Q: The starting design is a nanobody against a PepSY domain-containing protein, both numbered sequentially along the chain.

Target: MKTLTALFTAATLAFAANAAFAKDVQPDEVVKLVNAKTIKSLDELKAAAVAKHPGATVTDSELEDEYGRYIYKVELRDAQNVEWDVDLDAKTGEVLKDARDN

Starting nanobody: QVQLVETGGGLVQAGGSLRLSCVASGGGGRIYINGWFRQAPGKERDFVAGIDRSDGSTYYQDSVKGRFTISRDNAKNTVYLQMNSLKPEDTAVYYCKAKQYFAEGEYEKIRVWGRGTLVTVSS

Folding the sequences together gives this model.
């Protein structure tokens, strides 16, 4: 109940305020979101990110809560030592951003 | 502000082992030490090993898989790199890297680098 209420409130504030901040989702909350099927498994999301840059190594990831929209951000490093940032909608797996990180 | 200090570097014979430590101190907010990088003379800084913030998965550059192990002691806020079966091509300055989050993981996070520790592997 508290979690659902907090998520609803956060989403409402995000749409109303425009200037409100997205926040990093703590690892224990990430596990809860995956188990509840609110977002896809992280392995599935990492695989989707790697598919954009075959052969790249994942070096880190983090989940952000943008006012109730969960964005999974994957950092990759390819064989030419180029770093890539791939952002995915964590619920659908849709690639939202695929950019070279300078 | 936050300082990262690497220790455990030094001179070692090929085939030997070293254990690097990275300790974070100072600063506010949450500090997540996420990995190790290295820079050999005349080369760019290259990824060595990492620990994923989201799920704790470990990642390794192909050239170090099976020889290096990254680990974390959360109680000490310390990240280690165990380096076994060292080769001359592992010679480099090793840096740890962290992310610092100032309020509950808001937009403002900064990347923090350690000062580095030299590892020299002789044949």
């Amino acid at each position: 109940m508290k979690t659902l209420t907090a998520l609803f409130t956060a989403a409402t504030l995000a749409f109303a305020a425009n200037a409100a901040f997205a926040k990093d989702v703590q690892p224990d909350e990430v596990v809860k979101l995956v188990n509840a099927k609110t977002i896809k498994s992280l392995d599935e999301l990492k695989a989707a990110a790697v598919a954009k840059h075959p052969g790249a190594t994942v070096t880190d990831s983090e989940l952000e809560d943008e006012y109730g929209r969960y964005i999974y951000k994957v950092e990759l490093r390819d064989a030419q030592n180029v770093e890539w940032d791939v952002d995915l909608d964590a619920k659908t797996g849709e690639v939202l951003k695929d950019a070279r990180d300078n | 502000q936050v300082q990262l200090v690497e220790t455990g570097g030094g001179l070692v014979q090929a085939g030997g082992s070293l254990r690097l430590s990275c300790v974070a101190s100072g600063g506010g907010g949450r500090i997540y030490i996420n990995g190790w990088f290295r820079q050999a003379p005349g080369k760019e800084r290259d990824f060595v090993a990492g620990i994923d913030r989201s799920d704790g998965s470990t990642y390794y550059q192909d050239s170090v898989k099976g020889r290096f192990t990254i680990s974390r002691d959360n109680a000490k806020n310390t990240v280690y790199l165990q380096m076994n079966s060292l080769k001359p091509e592992d010679t480099a300055v090793y840096y740890c890297k962290a992310k610092q989050y100032f309020a509950e993981g808001e937009y403002e996070k900064i990347r923090v680098w350690g000062r580095g520790t030299l590892v020299t592997v002789s044949s």

How does it sit?

A: Every structure and outcome here is a computer prediction, with nothing measured at the bench. The nanobody lies along the target's strand from V58 to E62. Its CDR2 residues D52 and S54 hydrogen-bond to target S61, while D52, D55 and Y59 meet target K46. Binder R53 pairs with target D24, and CDR3's K99, K109 and R111 form salt bridges across the target's acidic D60, E62 and E75.

Q: What does E106->Y do in CDR3?

A: The modelled interface improves, and this candidate becomes the reference. The glutamate only grazes target A22, whereas the tyrosine rests against A20, plausibly because a ring suits this alanine-rich stretch better than a charge. Binder R111 also gains a salt bridge to target E83.

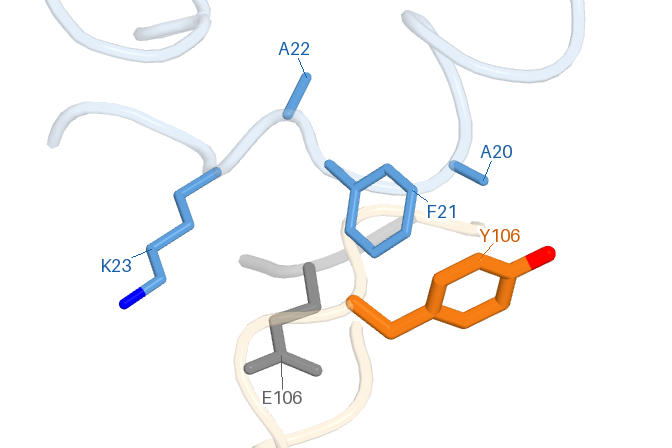
E106->Y near target A20, F21, A22 and K23, with the old side chain gray, the new one orange and target residues blue. Only one of the repeated predictions is pictured each time, with dashes for its possible hydrogen bonds; the text follows the consensus of the predictions, so the two can differ.

Q: What about I110->Y, also in CDR3?

A: Predicted affinity is lower, so the change is dropped. Neither side chain makes lasting contact with the target, leaving the result unexplained.

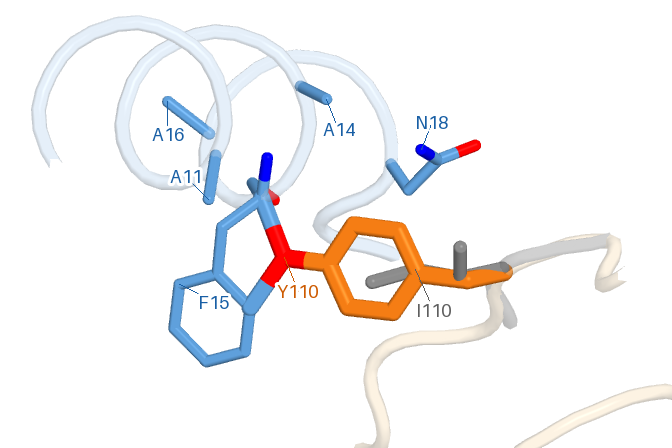
I110->Y near target A11, A14, F15 and N18, with the old binder overlaid on the new pose.

Q: And D52->R in CDR2?

A: It is a far poorer predicted binder. The aspartate bridges to target K46 and hydrogen-bonds to S61, including its backbone. With arginine, no reliable binding arrangement emerges. A long, positive side chain probably fits badly beside that lysine.

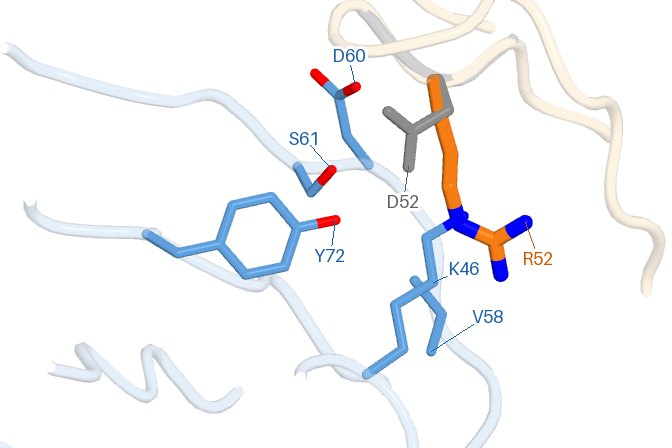
D52->R overlaid on the earlier design's pose, near target K46, D60 and S61.

Q: How does D52->Y fare?

A: The modelled interface deteriorates sharply, again with no trustworthy placement. Tyrosine can hydrogen-bond, but it is bulky and lacks the charge that pairs with target K46.

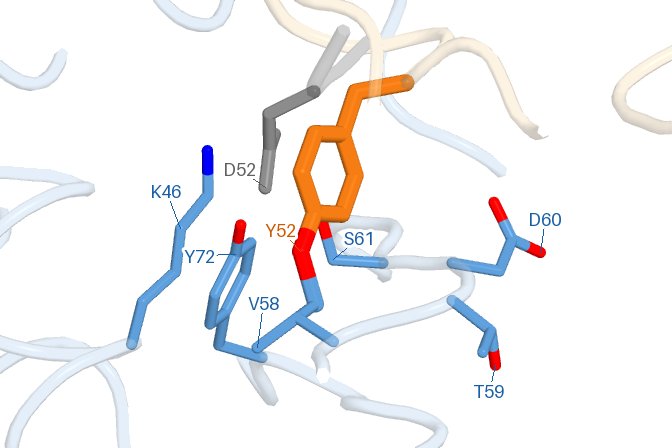
D52->Y near target K46, D60, S61 and Y72.

Q: And D52->A?

A: Predicted affinity is much lower, and the pose is again uncertain. Since a small residue also loses, crowding cannot be the whole explanation. The aspartate's own polar interactions seem to matter, and it stays.

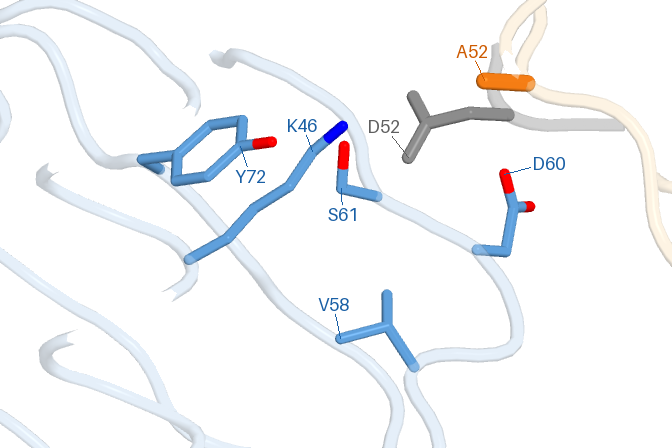
D52->A overlaid on the earlier design's pose, near target K46, D60 and S61.

Q: What comes of S54->L + E108->Y + I110->Y?

A: This is a better predicted binder and the new reference. In CDR2, serine's hydrogen bonds to target S61 and E62 give way to leucine nestling against L42, E62 and L63, where the target's leucines offer a greasy surface. In CDR3, Y108 reaches target M1, where the glutamate had no stable partner, and Y110 still finds none. Binder K99 gains a salt bridge to target E62, while D52 loses its bridge to K46. The leucine is a plausible contributor, but no single change can take the credit.

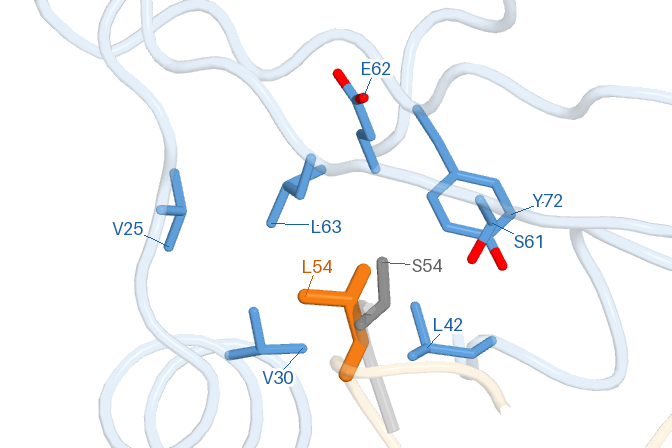
S54->L near target L42, S61, E62 and L63.

Q: What happens with R53->E in CDR2?

A: The modelled interface deteriorates, so arginine stays. It forms a salt bridge with target D24, whereas glutamate lies against P27 and brings its negative charge near D60. The nanobody moves, and its L54 loses target L63. These acidic surroundings appear to prefer a positive residue.

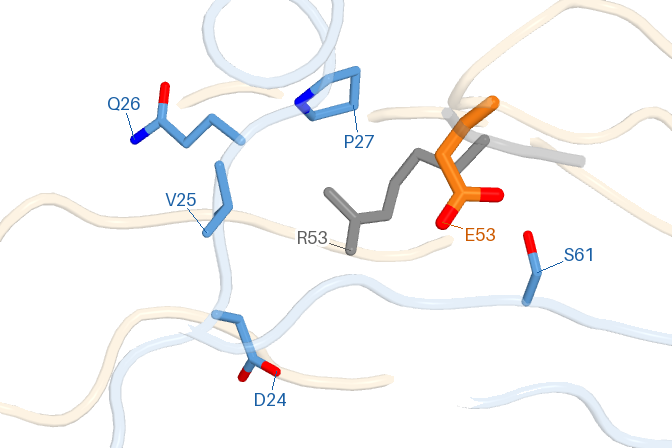
R53->E near target D24, Q26, P27 and S61.

Q: And I33->S in CDR1?

A: Predicted affinity is higher, making this the reference. Neither residue holds onto the target, so any effect is presumably indirect. Binder R53 gains a hydrogen bond to target Q26, K99 gains one to the S61 backbone, and K97 bridges to D60. In exchange, binder K97 and K99 lose their bridges to target E75, and K109 its bridge to E62.

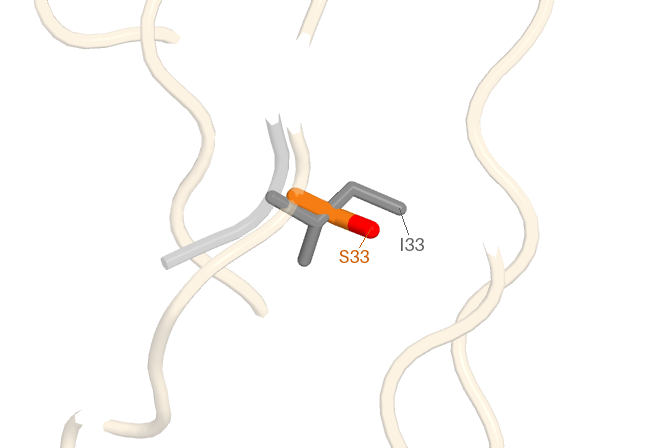
I33->S with the old binder overlaid on the new pose and no target residue close enough to draw.

Q: How about Y59->I in CDR2?

A: The candidate is a much poorer predicted binder. Tyrosine hydrogen-bonds to target K46 while lying over V58 and T59. Isoleucine touches T57 and T59 but cannot make that bond, and the nanobody settles differently, with its D55 leaving target L42.

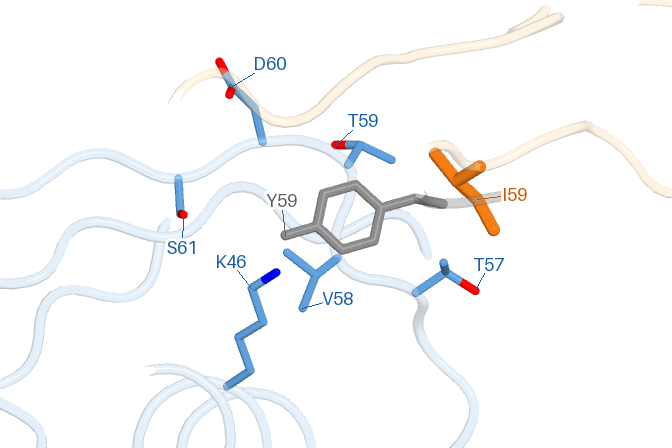
Y59->I near target K46, T57, V58 and T59.

Q: And Y59->N?

A: Predicted affinity falls a long way. Asparagine contacts only target T57, and the displaced binder loses R53's hold on Q26 and P27. Polarity alone seems insufficient without the tyrosine's reach and flat ring.

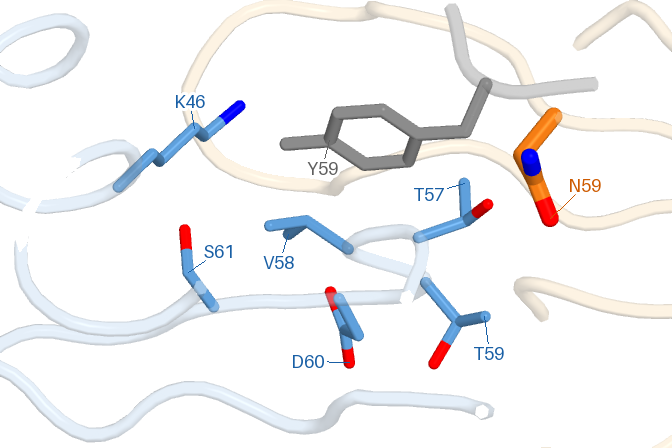
Y59->N near target K46, T57, V58 and T59.

Q: What about Y59->G + G105->N + Y110->V?

A: The modelled interface deteriorates greatly, and the reference stands. Glycine 59 merely brushes target T57 and V58. In CDR3, N105 gives up faint contact with target K23 and D24, and V110 with F8. The binder is again repositioned. Losing Y59 fits the earlier results, though the other changes may contribute.

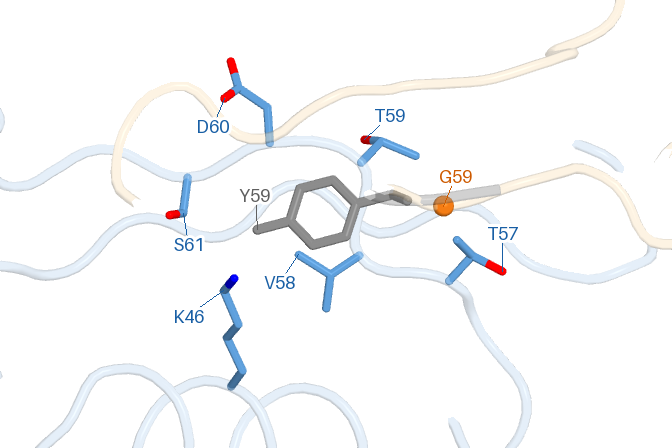
Y59->G near target K46, T57, V58 and T59.

Q: What does D52->E + Y106->R + Y110->F give?

A: It gives a far poorer predicted binder. E52 keeps the hydrogen bond to target S61, adds one to its backbone and restores the K46 salt bridge. R106 skims target A20 to A22, much as tyrosine skims A22 in the reference, and F110 settles against T12 and F15. Binder K99 loses its bond to the target's S61 backbone. These mostly attractive contacts don't explain the drop, and the blame cannot be assigned.

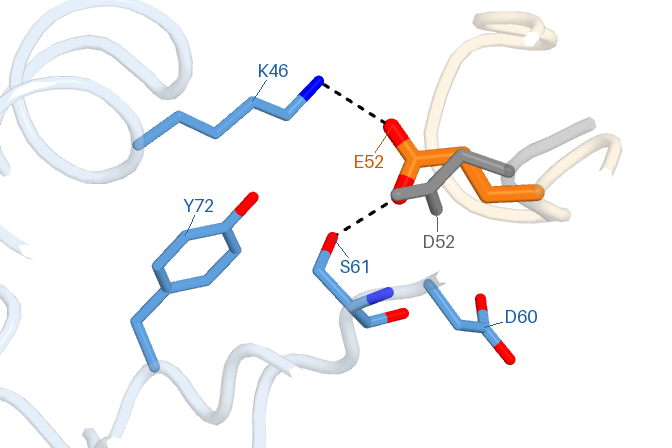
D52->E near target K46, D60, S61 and Y72.

Q: And L54->R?

A: Predicted affinity is far lower, so leucine remains. Arginine bridges to target D24 and E62 and hydrogen-bonds to the V25 backbone, but abandons L42 and L63. Binder R53 also loses target P27. Covering the hydrophobic patch appears to be worth more than the added charge pairs.

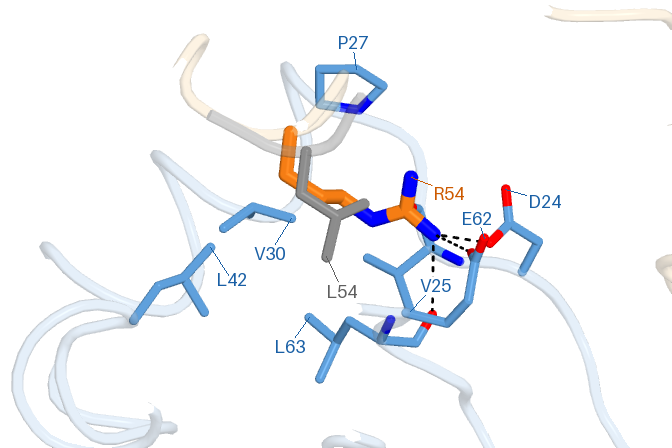
L54->R near target D24, V25, L42, E62 and L63.

Q: How does G50->R do in CDR2?

A: The modelled interface deteriorates markedly, and glycine is kept. It hardly meets target T59, while arginine presses against T59 and D60 and bridges to D60 and E75. However, the binder moves, its F47 leaving target T57 and its R53 losing Q26. There may be too little room for a large side chain.

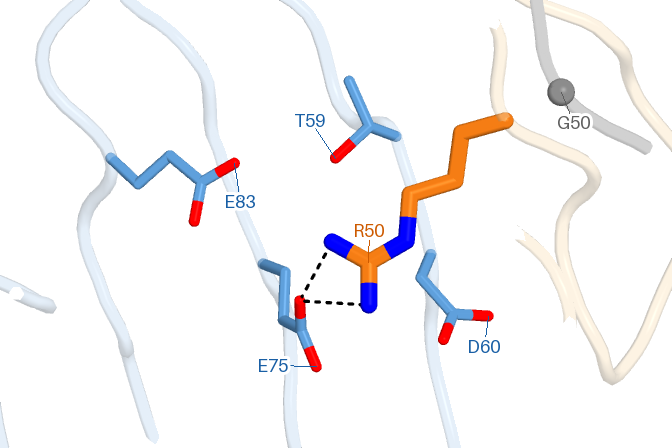
G50->R near target T59, D60, E75 and E83.

Q: What about K99->Q in CDR3?

A: The result is a much poorer predicted binder, so lysine stays. It bridges target D60 and E62 and hydrogen-bonds to the S61 backbone between them. Glutamine loses all of this and only grazes E75, suggesting that this acidic spot needs a positive charge.

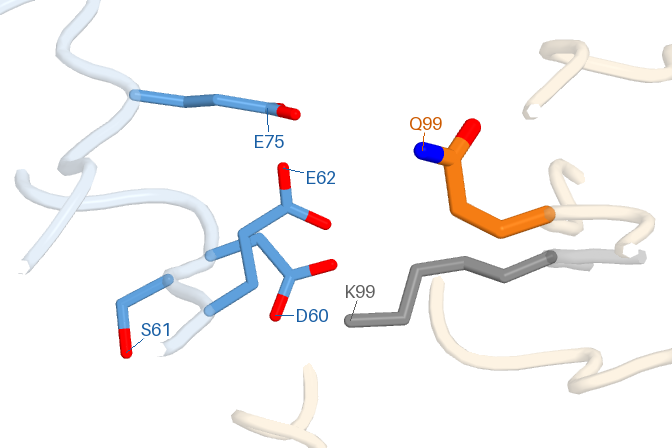
K99->Q near target D60, S61, E62 and E75.

Q: And D52->N?

A: Predicted affinity drops steeply, and the change is discarded. Asparagine keeps the hydrogen bond to target S61 and removes a like charge beside D60, yet binder K99 loses its bond to the S61 backbone. With the shape nearly unchanged, the charge seems important, although the reference lacks the D52 bridge to target K46 and the contacts don't fully explain why.

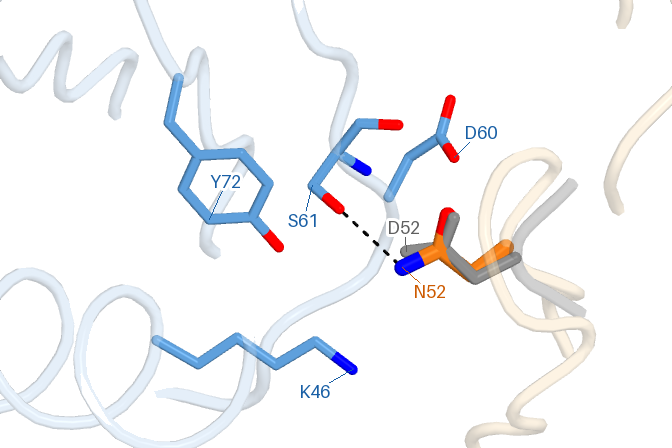
D52->N near target K46, D60, S61 and Y72.

Q: What happens with G50->Q + Y59->L + V112->N?

A: The modelled interface deteriorates severely, and the reference is unchanged. The nanobody binds in a different arrangement. Q50 lies against target T59 and hydrogen-bonds to R77, while L59 trades tyrosine's K46, V58 and T59 contacts for T57 and R77. CDR3 position 112 has no persistent target contact either way. Enlarging G50 and replacing Y59 each lost before, but their shares here cannot be separated.

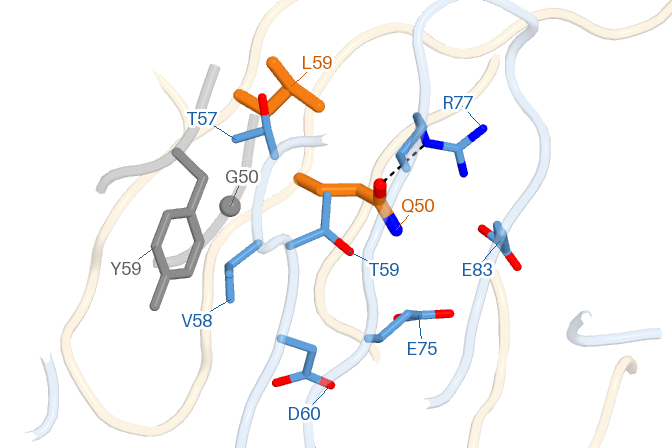
Y59->L + G50->Q near target T57, V58, T59 and R77.

Q: Which design comes out best overall?

A: The one carrying I33->S + S54->L + E106->Y + E108->Y + I110->Y. It is a far better predicted binder than the start, with a confidently modelled interface.

Final nanobody: QVQLVETGGGLVQAGGSLRLSCVASGGGGRIYSNGWFRQAPGKERDFVAGIDRLDGSTYYQDSVKGRFTISRDNAKNTVYLQMNSLKPEDTAVYYCKAKQYFAEGYYYKYRVWGRGTLVTVSS

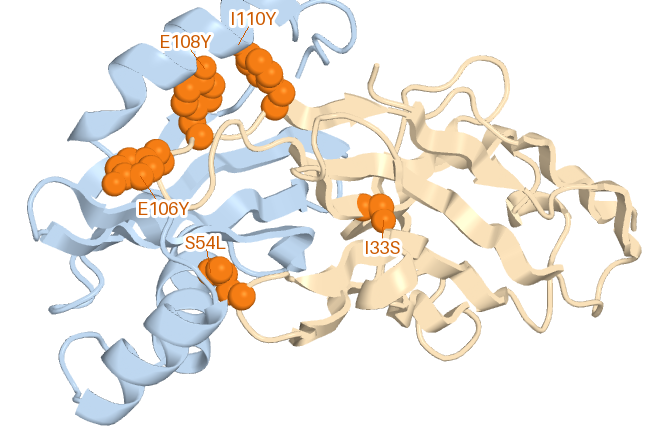
The whole final complex, with the target pale blue, the binder pale orange and side chains that differ from the start as orange spheres.

Q: What does this target want from a binder?

A: The predictions favor positive side chains facing its acidic residues: binder K99 between target D60 and E62, and R53 toward D24 and E62. Binder K97, K109 and R111 add salt bridges to target D60, E75 and E83, though none is changed to test its worth.

In CDR2, they favor aspartate at 52 beside target S61, hydrophobic leucine at 54 against L42 and L63, and tyrosine at 59, whose ring covers V58 and T59 while its hydroxyl reaches K46. Glycine at 50 seems to let the binder sit close. Serine at 33 and tyrosine at 106 each help without much direct contact in the final design, while the individual value of Y108 and Y110 is uncertain.

They argue against replacing binder D52 or Y59, enlarging G50, or removing the positive charge at 53 or 99. New salt bridges are also a poor trade in these models when they cost hydrophobic contact or push the nanobody out of place.